# Mutations in a minibinder against the copper chaperone PCu(A)C

The target was the copper chaperone PCu(A)C from Brevundimonas.

Target sequence: MFKRALTLTASLAMLAASPAIAEEPASAGPLDLTRRIVASSGAAGEDSAGYVRIRNGSPVADELVGVSCACAERVEFHRINRGPDGVSMDADPIWIVPGRGTLEVRPGSDLHFMLIRFDPTEAAAGQVRLTFRFRDAGAVEADFALTGDSRAAWAAFD

Starting binder sequence: MKKYKENFHFFIPAKEVKEAIEKGELPALLEKKKKELAEQSGMSEDQAEKPVAMIIKIIIEMLNQ

Predicted complex (target, then binder):
């Protein structure tokens, strides 16, 4: 009988699909959060860096005022300042999402956020859920894909 | 869990890193800077290791340009 042979093998291939193929929309009003990744070595209790691109369709700038996750004790924003006399780091600065512009928090840039004492066992389907809080746009929950290679994962978007 | 300041600014002079390289004293510099960050921010020295090491690494890369 011909019917049952069809259902078995195609399902397996679909289960192997990359998370990057189906990045779910994540928006807070005029703000769109894309390229959402968290670096993970797989070790619980270590700090892990996170990255995101935030595009603002409004002419009015907004501020990112907080991030949280059940997967971490807390989330810190980091800015690296490179100068001729040395290097500094600011923890938890206020980040501006420019009006009709982009805040790009990419691997290898001067920006990242850090999930302090990250717990990778909180991941579901290779993702962790973060809450981003903006002064004007409000709060949004967004799923971030775990990766062992943040530069490669970032480059694979688009 | 020790609470520490969530907002801080921590600076490492490039000259200090350069002198430590010349003297073979990078490990001692790392320990010194961990203590300084811990005192400034209230974090533990263990918590300060990654931020301090990251800054020193960036400075070394800049010095090698």
């Amino acid at each position: 009988m011909f019917k049952r042979a069809l259902t078995l093998t195609a399902s397996l291939a679909m289960l192997a699909a990359s998370p990057a193929i189906a990045e779910e929309p994540a928006s807070a009003g005029p703000l769109d959060l894309t390229r959402r990744i968290v670096a993970s070595s797989g070790a619980a209790g270590e700090d892990s860096a996170g990255y995101v691109r935030i595009r603002n369709g409004s002419p009015v700038a907004d501020e990112l005022v907080g991030v949280s996750c059940a997967c971490a004790e807390r989330v810190e924003f980091h800015r690296i300042n490179r100068g001729p006399d040395g290097v500094s780091m600011d923890a938890d600065p206020i980040w501006i999402v420019p009006g009709r512009g982009t805040l790009e928090v990419r691997p290898g840039s001067d920006l990242h956020f850090m999930l302090i004492r990250f717990d990778p066992t909180e991941a579901a389907a290779g993702q962790v859920r973060l809450t981003f809080r903006f002064r004007d746009a409000g709060a949004v929950e967004a799923d971030f894909a775990l990766t062992g290679d943040s530069r490669a994962a970032w480059a694979a978007f688009d | 869990m020790k609470k520490y300041k969530e907002n801080f600014h921590f600076f490492i002079p490039a000259k200090e890193v350069k002198e430590a390289i010349e003297k073979g004293e990078l490990p001692a510099l790392l320990e010194k800077k961990k203590k300084e960050l811990a005192e400034q921010s209230g974090m533990s020295e263990d918590q300060a290791e990654k931020p301090v090491a990251m800054i020193i690494k960036i400075i070394i890369e800049m010095l090698n340009q």

All structures and binding effects described here were computed rather than measured.

## Asparagine in place of Met1

The first mutant put asparagine in place of the binder's Met1, a loop residue that rested against target Glu73. Predicted affinity was essentially unchanged, so the starting design remained the parent, the best design so far and the base for the next mutant.

Asn1 found no lasting partner. Elsewhere, binder residues 41 to 43 gained contacts with target Arg74, Ile116 and Arg117, while binder Met54 left target His112.

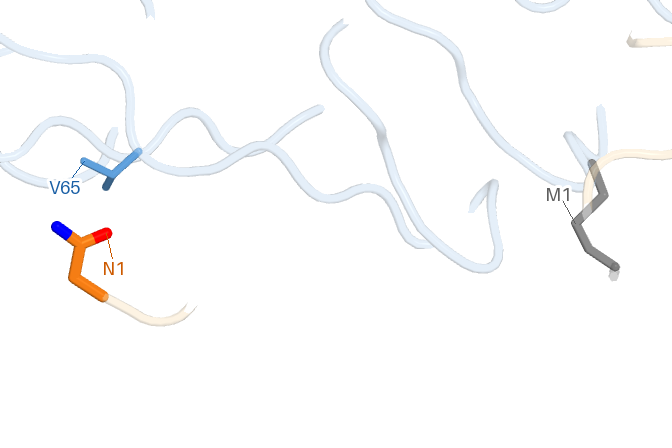
Asparagine (orange) in place of Met1 (gray) near target Val65 (blue), with the parent overlaid on the mutant's pose. The close-ups each come from a single predicted structure, whose polar contacts are dashed; the text follows the consensus of the predictions, so the two can differ.

## Isoleucine in place of Pro13, glutamate in place of Met62

Isoleucine replaced Pro13, which grazed target Asp85 and Gly86 from the binder's strand, and glutamate replaced Met62, which lay against target Arg82 and Val87 from the binder's third helix. Predicted binding stayed about level, and the parent was kept.

The pose shifted, but Ile13 remained marginal. Glu62 formed a salt bridge with Arg82 and gave up Val87, possibly an even trade of nonpolar contact for charge pairing.

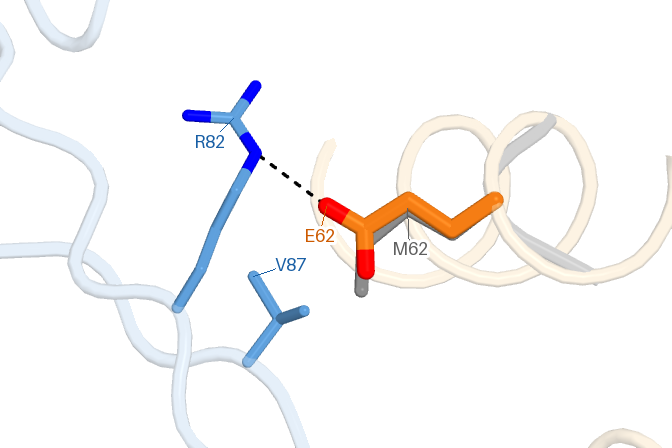
Glutamate in place of Met62 beside target Arg82 and Val87, with the parent overlaid.

## Lysine in place of Met1

Binder Met1, the neighbor of target Glu73, was next changed to lysine. The mutation was predicted neither to stabilize nor to destabilize the complex, and it was not kept.

Although lysine can pair with glutamate, Lys1 made no persistent target contact. As with asparagine, this suggested that the terminal side chain contributed little.

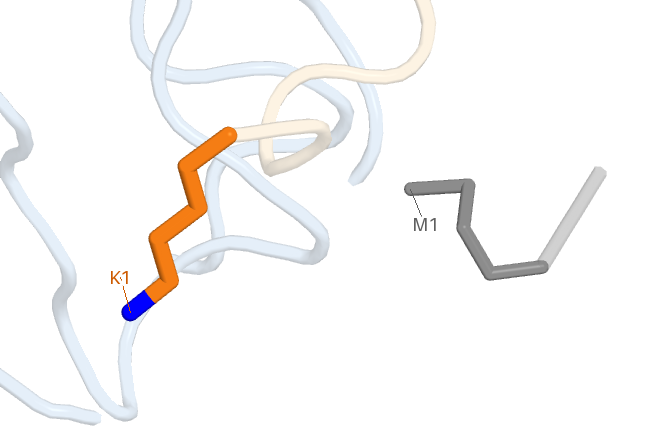
Lysine in place of Met1, with the parent overlaid and no target residue near enough to draw.

## Tyrosine in place of Met54

This mutant carried tyrosine in place of Met54, which touched target His112 from the binder's third helix. Predicted affinity hardly moved, leaving the parent in place.

Tyr54 leaned on target Ile80 instead, and binder His9 lost its contact with target Ser88. The ring appeared to exchange one packing partner for another of similar worth.

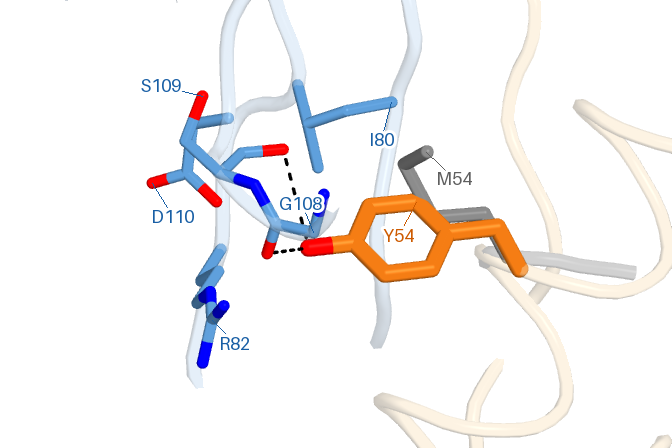
Tyrosine in place of Met54 among target Ile80, Arg82, Gly108, Ser109 and Asp110, with the parent overlaid.

## Lysine in place of Gln47

Lysine went in place of the binder's Gln47, a third-helix residue that only brushed target Arg117. Predicted binding matched that of the parent, which was retained.

Lys47 lay against target Asp47 without forming a salt bridge, and binder Met54 lost target His112. Merely bringing a positive charge near an acidic residue seemed insufficient.

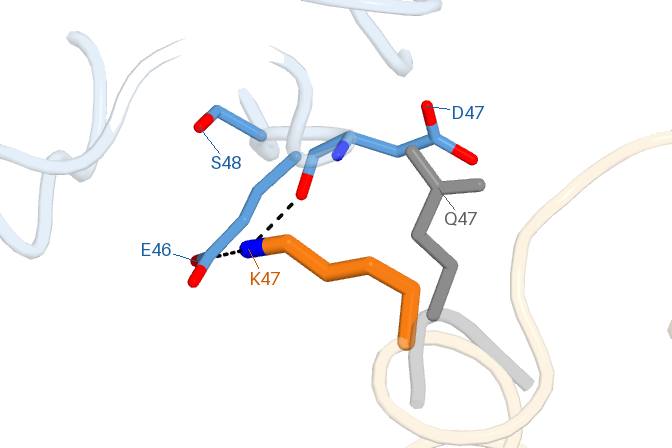
Lysine in place of Gln47 near target Glu46, Asp47 and Ser48, with the parent overlaid.

## Arginine in place of Met54

Arginine was tried in place of binder Met54, the residue resting on target His112. There was no appreciable change in predicted affinity, and the parent stood.

Arg54 hydrogen-bonded to the backbone of target Gly108 and Ser109 but also approached the positive target Arg82. Repulsion may have offset the new bonds, or, given the tyrosine result, the position may simply have been tolerant.

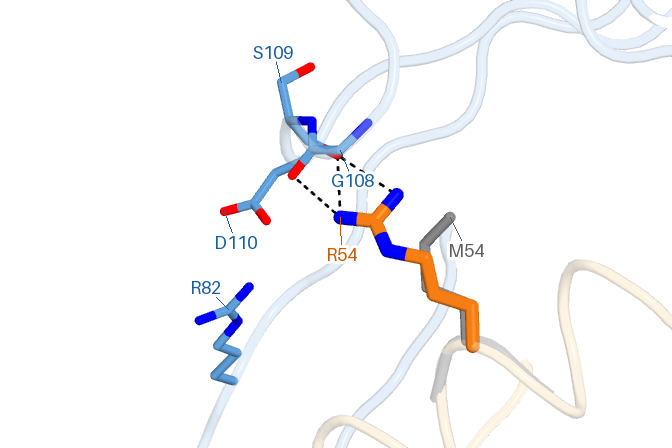
Arginine in place of Met54 near target Arg82, Gly108, Ser109 and Asp110, with the parent overlaid.

## Arginine in place of Gln47

Binder Gln47, with its glancing contact to target Arg117, was changed to arginine. Predicted affinity rose, and this mutant became the parent.

Arg47 formed a salt bridge with target Glu76 and packed against target Ile116, despite the like charge of target Arg74 nearby. Binder Lys50 also gained contact with target Asp47, and binder Met54 with target Met89. Since lysine had not helped, the likely advantage was arginine's reach and broad guanidinium group, beyond charge alone.

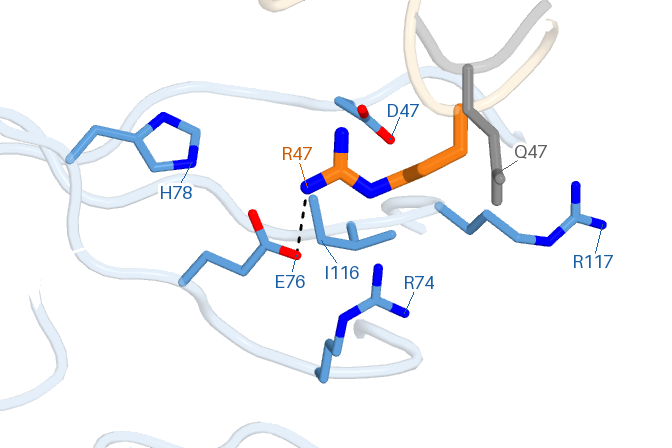
Arginine in place of Gln47 among target Asp47, Arg74, Glu76, His78, Ile116 and Arg117.

## Proline in place of Glu6, tryptophan in place of Phe8

Proline replaced binder Glu6, a loop residue that skimmed target Ala91, and tryptophan replaced binder Phe8, a strand residue that packed against target Met89 and Ala91 and shared a backbone hydrogen bond with Ala91. The pair was predicted to stabilize the complex, and both joined Arg47 in the parent.

Trp8 kept those contacts and also reached target His78, while Pro6 stayed peripheral and binder Met62 lost target Arg82. The larger ring plausibly covered more surface, and proline may have stiffened the loop, but neither mutation was tested alone.

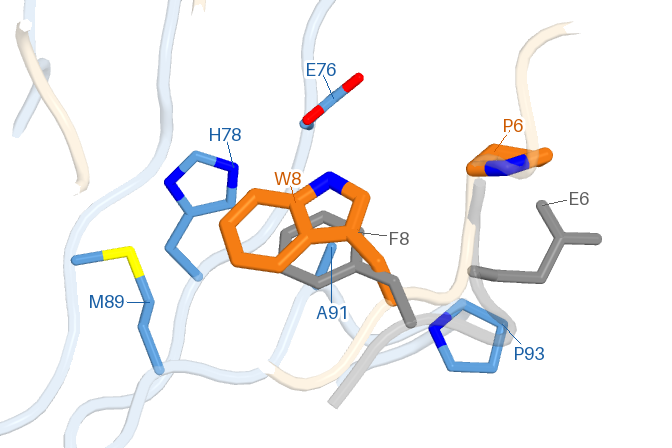
Tryptophan in place of Phe8 and proline in place of Glu6, with target Glu76, His78, Met89, Ala91 and Pro93.

## Asparagine in place of Phe10, methionine in place of Lys50

Asparagine went in place of binder Phe10, whose backbone paired with target Met89. Methionine went in place of binder Lys50, which reached from the third helix to form a salt bridge with target Glu46 and a hydrogen bond to the backbone of target Asp47. Predicted binding was weaker, and both were dropped.

Asn10 preserved the backbone pairing. Met50 touched target Asp47 and Met114 but made neither polar interaction. That loss could explain the result, as could asparagine's poorer fit to a strand; the two effects were not separated.

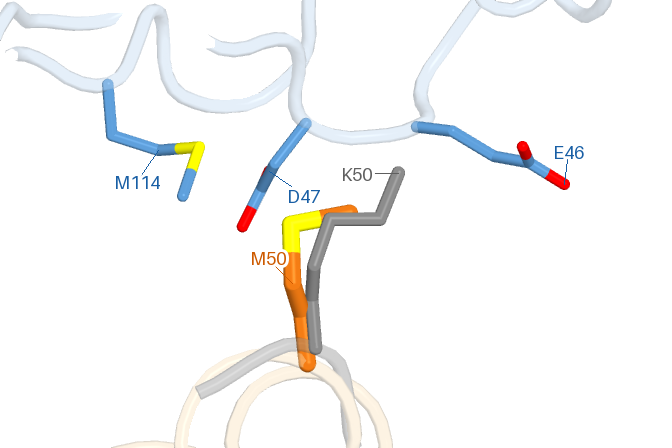
Methionine in place of Lys50 beside target Glu46, Asp47 and Met114.

## Methionine in place of Ile12

On the binder's strand, methionine replaced Ile12, whose backbone was hydrogen-bonded to that of target Val87. Predicted affinity held steady, so the parent did not change.

Met12 made the same bond, and binder His9 added packing against target Asp90. A contact made through the main chain probably depended little on which of these nonpolar side chains was present.

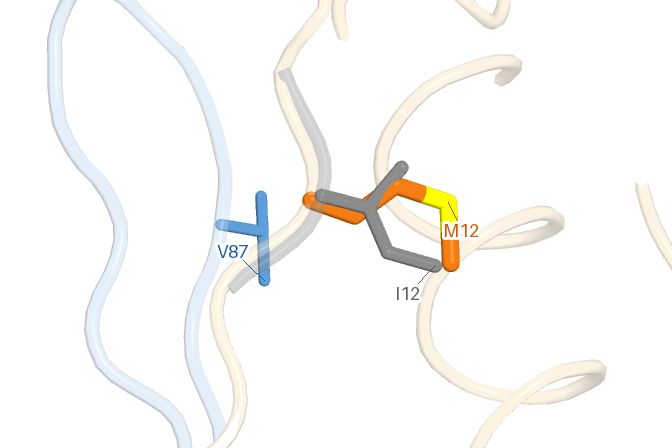
Methionine in place of Ile12 next to target Val87.

## Histidine in place of Trp8

This mutant had histidine in place of binder Trp8, which covered target His78, Met89 and Ala91. Predicted affinity fell sharply, and tryptophan stayed.

His8 retained only the packing and backbone bond with Ala91, and binder Lys50 lost its salt bridge to target Glu46. The smaller, more polar ring apparently could not span the patch formed by His78 and Met89.

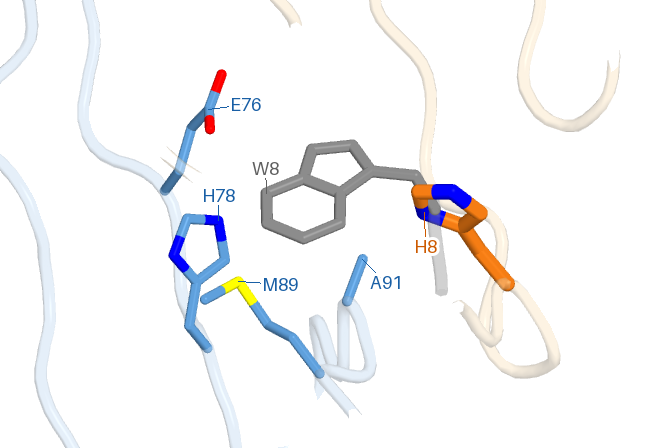
Histidine in place of Trp8, with target Glu76, His78, Met89 and Ala91.

## Tyrosine in place of Phe11, alanine in place of Ile58

Tyrosine replaced Phe11 of the binder's strand, which lay along target Asp85 through Ser88, and alanine replaced Ile58 of its third helix, which touched target Ile80, Arg82 and Val87. Together they left predicted binding much as it was, and neither was adopted.

Tyr11 hydrogen-bonded to the Asp85 backbone, while Ala58 reached only Val87. Binder Glu61 gained a salt bridge with Arg82, and binder Met62 lost Val87. The added polar contacts may have compensated for reduced packing.

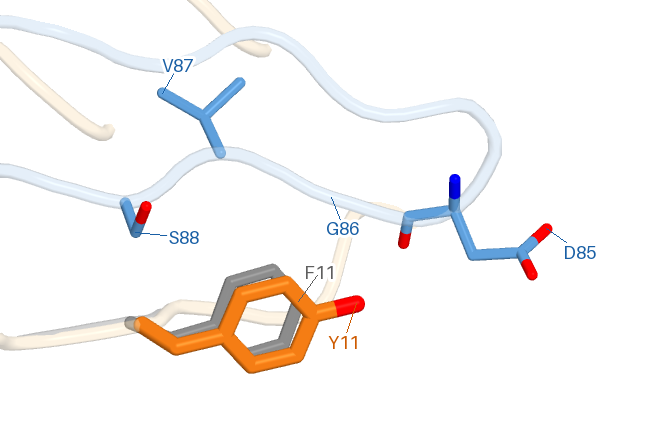
Tyrosine in place of Phe11 along target Asp85, Gly86, Val87 and Ser88.

## Histidine in place of Pro51, asparagine in place of Lys57

In the binder's third helix, histidine replaced Pro51, which sat against target Met89, and asparagine replaced Lys57, which had no regular target partner. The combination was predicted to destabilize the complex and was set aside.

His51 touched both Met89 and target His78, but neighboring binder Lys50 lost its hold on target Glu46 and Asp47. The bulkier ring may have displaced it, although an effect of Asn57 on the helix could not be excluded.

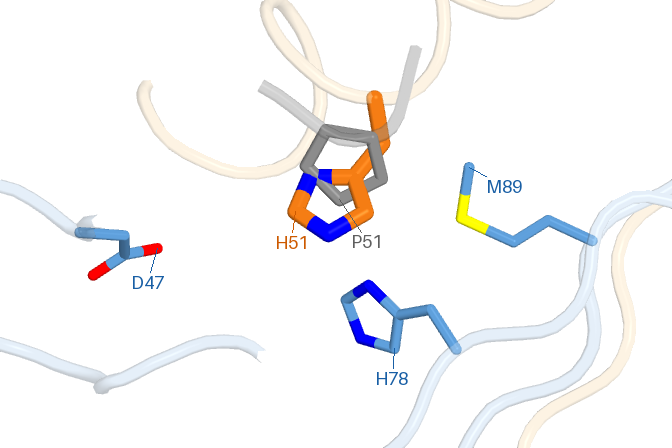
Histidine in place of Pro51 near target Asp47, His78 and Met89.

## Methionine in place of Ile12, tryptophan in place of Ile55

Methionine again replaced binder Ile12, the backbone partner of target Val87, now with tryptophan in place of binder Ile55, which met target Val87 and Met89 from the third helix. Predicted binding was far weaker, so the parent was kept.

Met12 held its backbone bond, but Trp55 lost Val87. Binder Met54 also left target Met89 and His112, and binder Lys50 no longer packed against target Asp47. Because Met12 alone had been neutral, the likely cause was a tryptophan too large for this space.

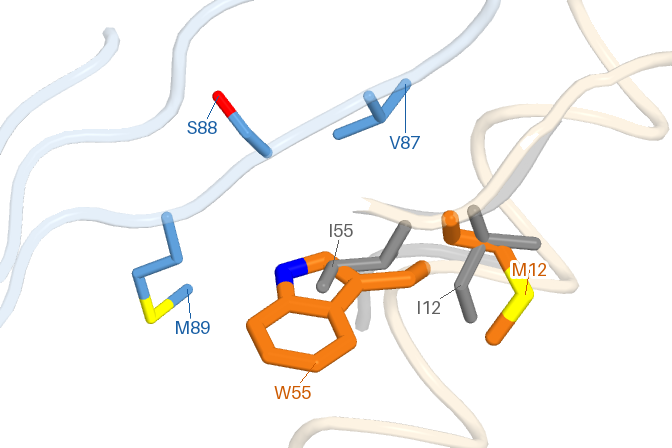
Tryptophan in place of Ile55 and methionine in place of Ile12, with target Val87, Ser88 and Met89.

## Aspartate in place of Asn7

Aspartate went in place of Asn7, a binder strand residue in faint contact with target Ala91, Asp92 and Pro93. Predicted binding was stronger, and the mutant became the parent.

Asp7 formed a backbone hydrogen bond with Ala91. Binder Lys2 gained a salt bridge with target Glu63, though near the positive target Arg135, and binder Met62 regained target Arg82. Binder Lys50 lost its bridge to target Glu46. Improved strand pairing may have helped, but the contacts did not show why aspartate's side chain encouraged it.

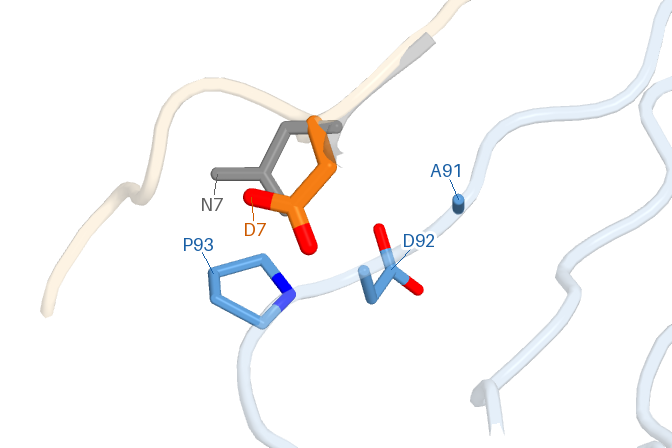
Aspartate in place of Asn7 beside target Ala91, Asp92 and Pro93.

## Arginine in place of Trp8

Arginine was put in place of binder Trp8, which still spanned target His78, Met89 and Ala91. The mutation was predicted to destabilize the complex greatly and was discarded.

Arg8 formed a salt bridge with target Glu76 but left His78 and Met89. Binder Arg47 lost its own bridge to Glu76, and binder Lys50 separated from target Asp47. As with histidine, lost aromatic packing probably mattered, and the new charge pair seemed only to displace an existing one.

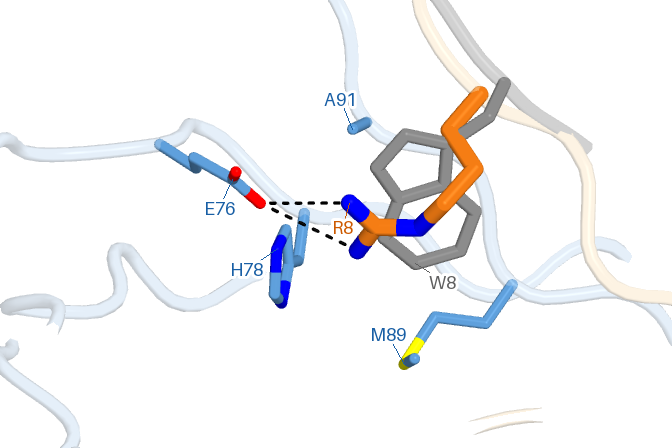
Arginine in place of Trp8, with target Glu76, His78, Met89 and Ala91.

## The final design

The best design carried proline in place of Glu6, aspartate in place of Asn7, tryptophan in place of Phe8 and arginine in place of Gln47. Its predicted binding was far stronger than that of the start, and its interface was modelled with confidence.

Final binder sequence: MKKYKPDWHFFIPAKEVKEAIEKGELPALLEKKKKELAEQSGMSEDRAEKPVAMIIKIIIEMLNQ

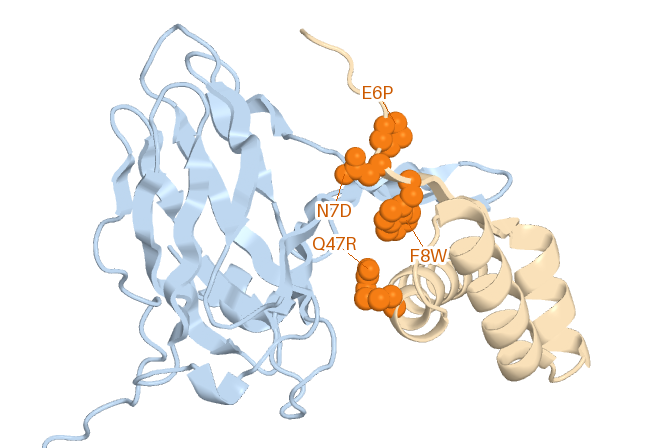
The whole final complex, with the target pale blue, the binder pale orange and side chains that differ from the start as orange spheres.

## What this target wants from a binder

The predictions favored a binder strand paired with the target backbone at Val87, Met89 and Ala91, through binder positions 7, 8, 10 and 12. Aspartate was preferred to asparagine at position 7. Position 8 called for a large aromatic side chain, with tryptophan covering target His78, Met89 and Ala91.

On the binder's third helix, the favored designs had arginine at 47 to reach target Glu76 and Asp47, lysine at 50 against target Asp47, and a moderately sized nonpolar residue at 55 against target Val87 and Met89. Binder Ile58, Ile59 and Met62 completed the packing around Val87, although 58 and 62 accepted changes in double mutants. Binder positions 1, 12 and 54 tolerated the single substitutions tried.

The predictions argued most strongly against histidine or arginine at binder position 8 and a bulky ring at 55. They also disfavored the paired changes at 10 and 50 and at 51 and 57, both of which removed the polar contacts of Lys50.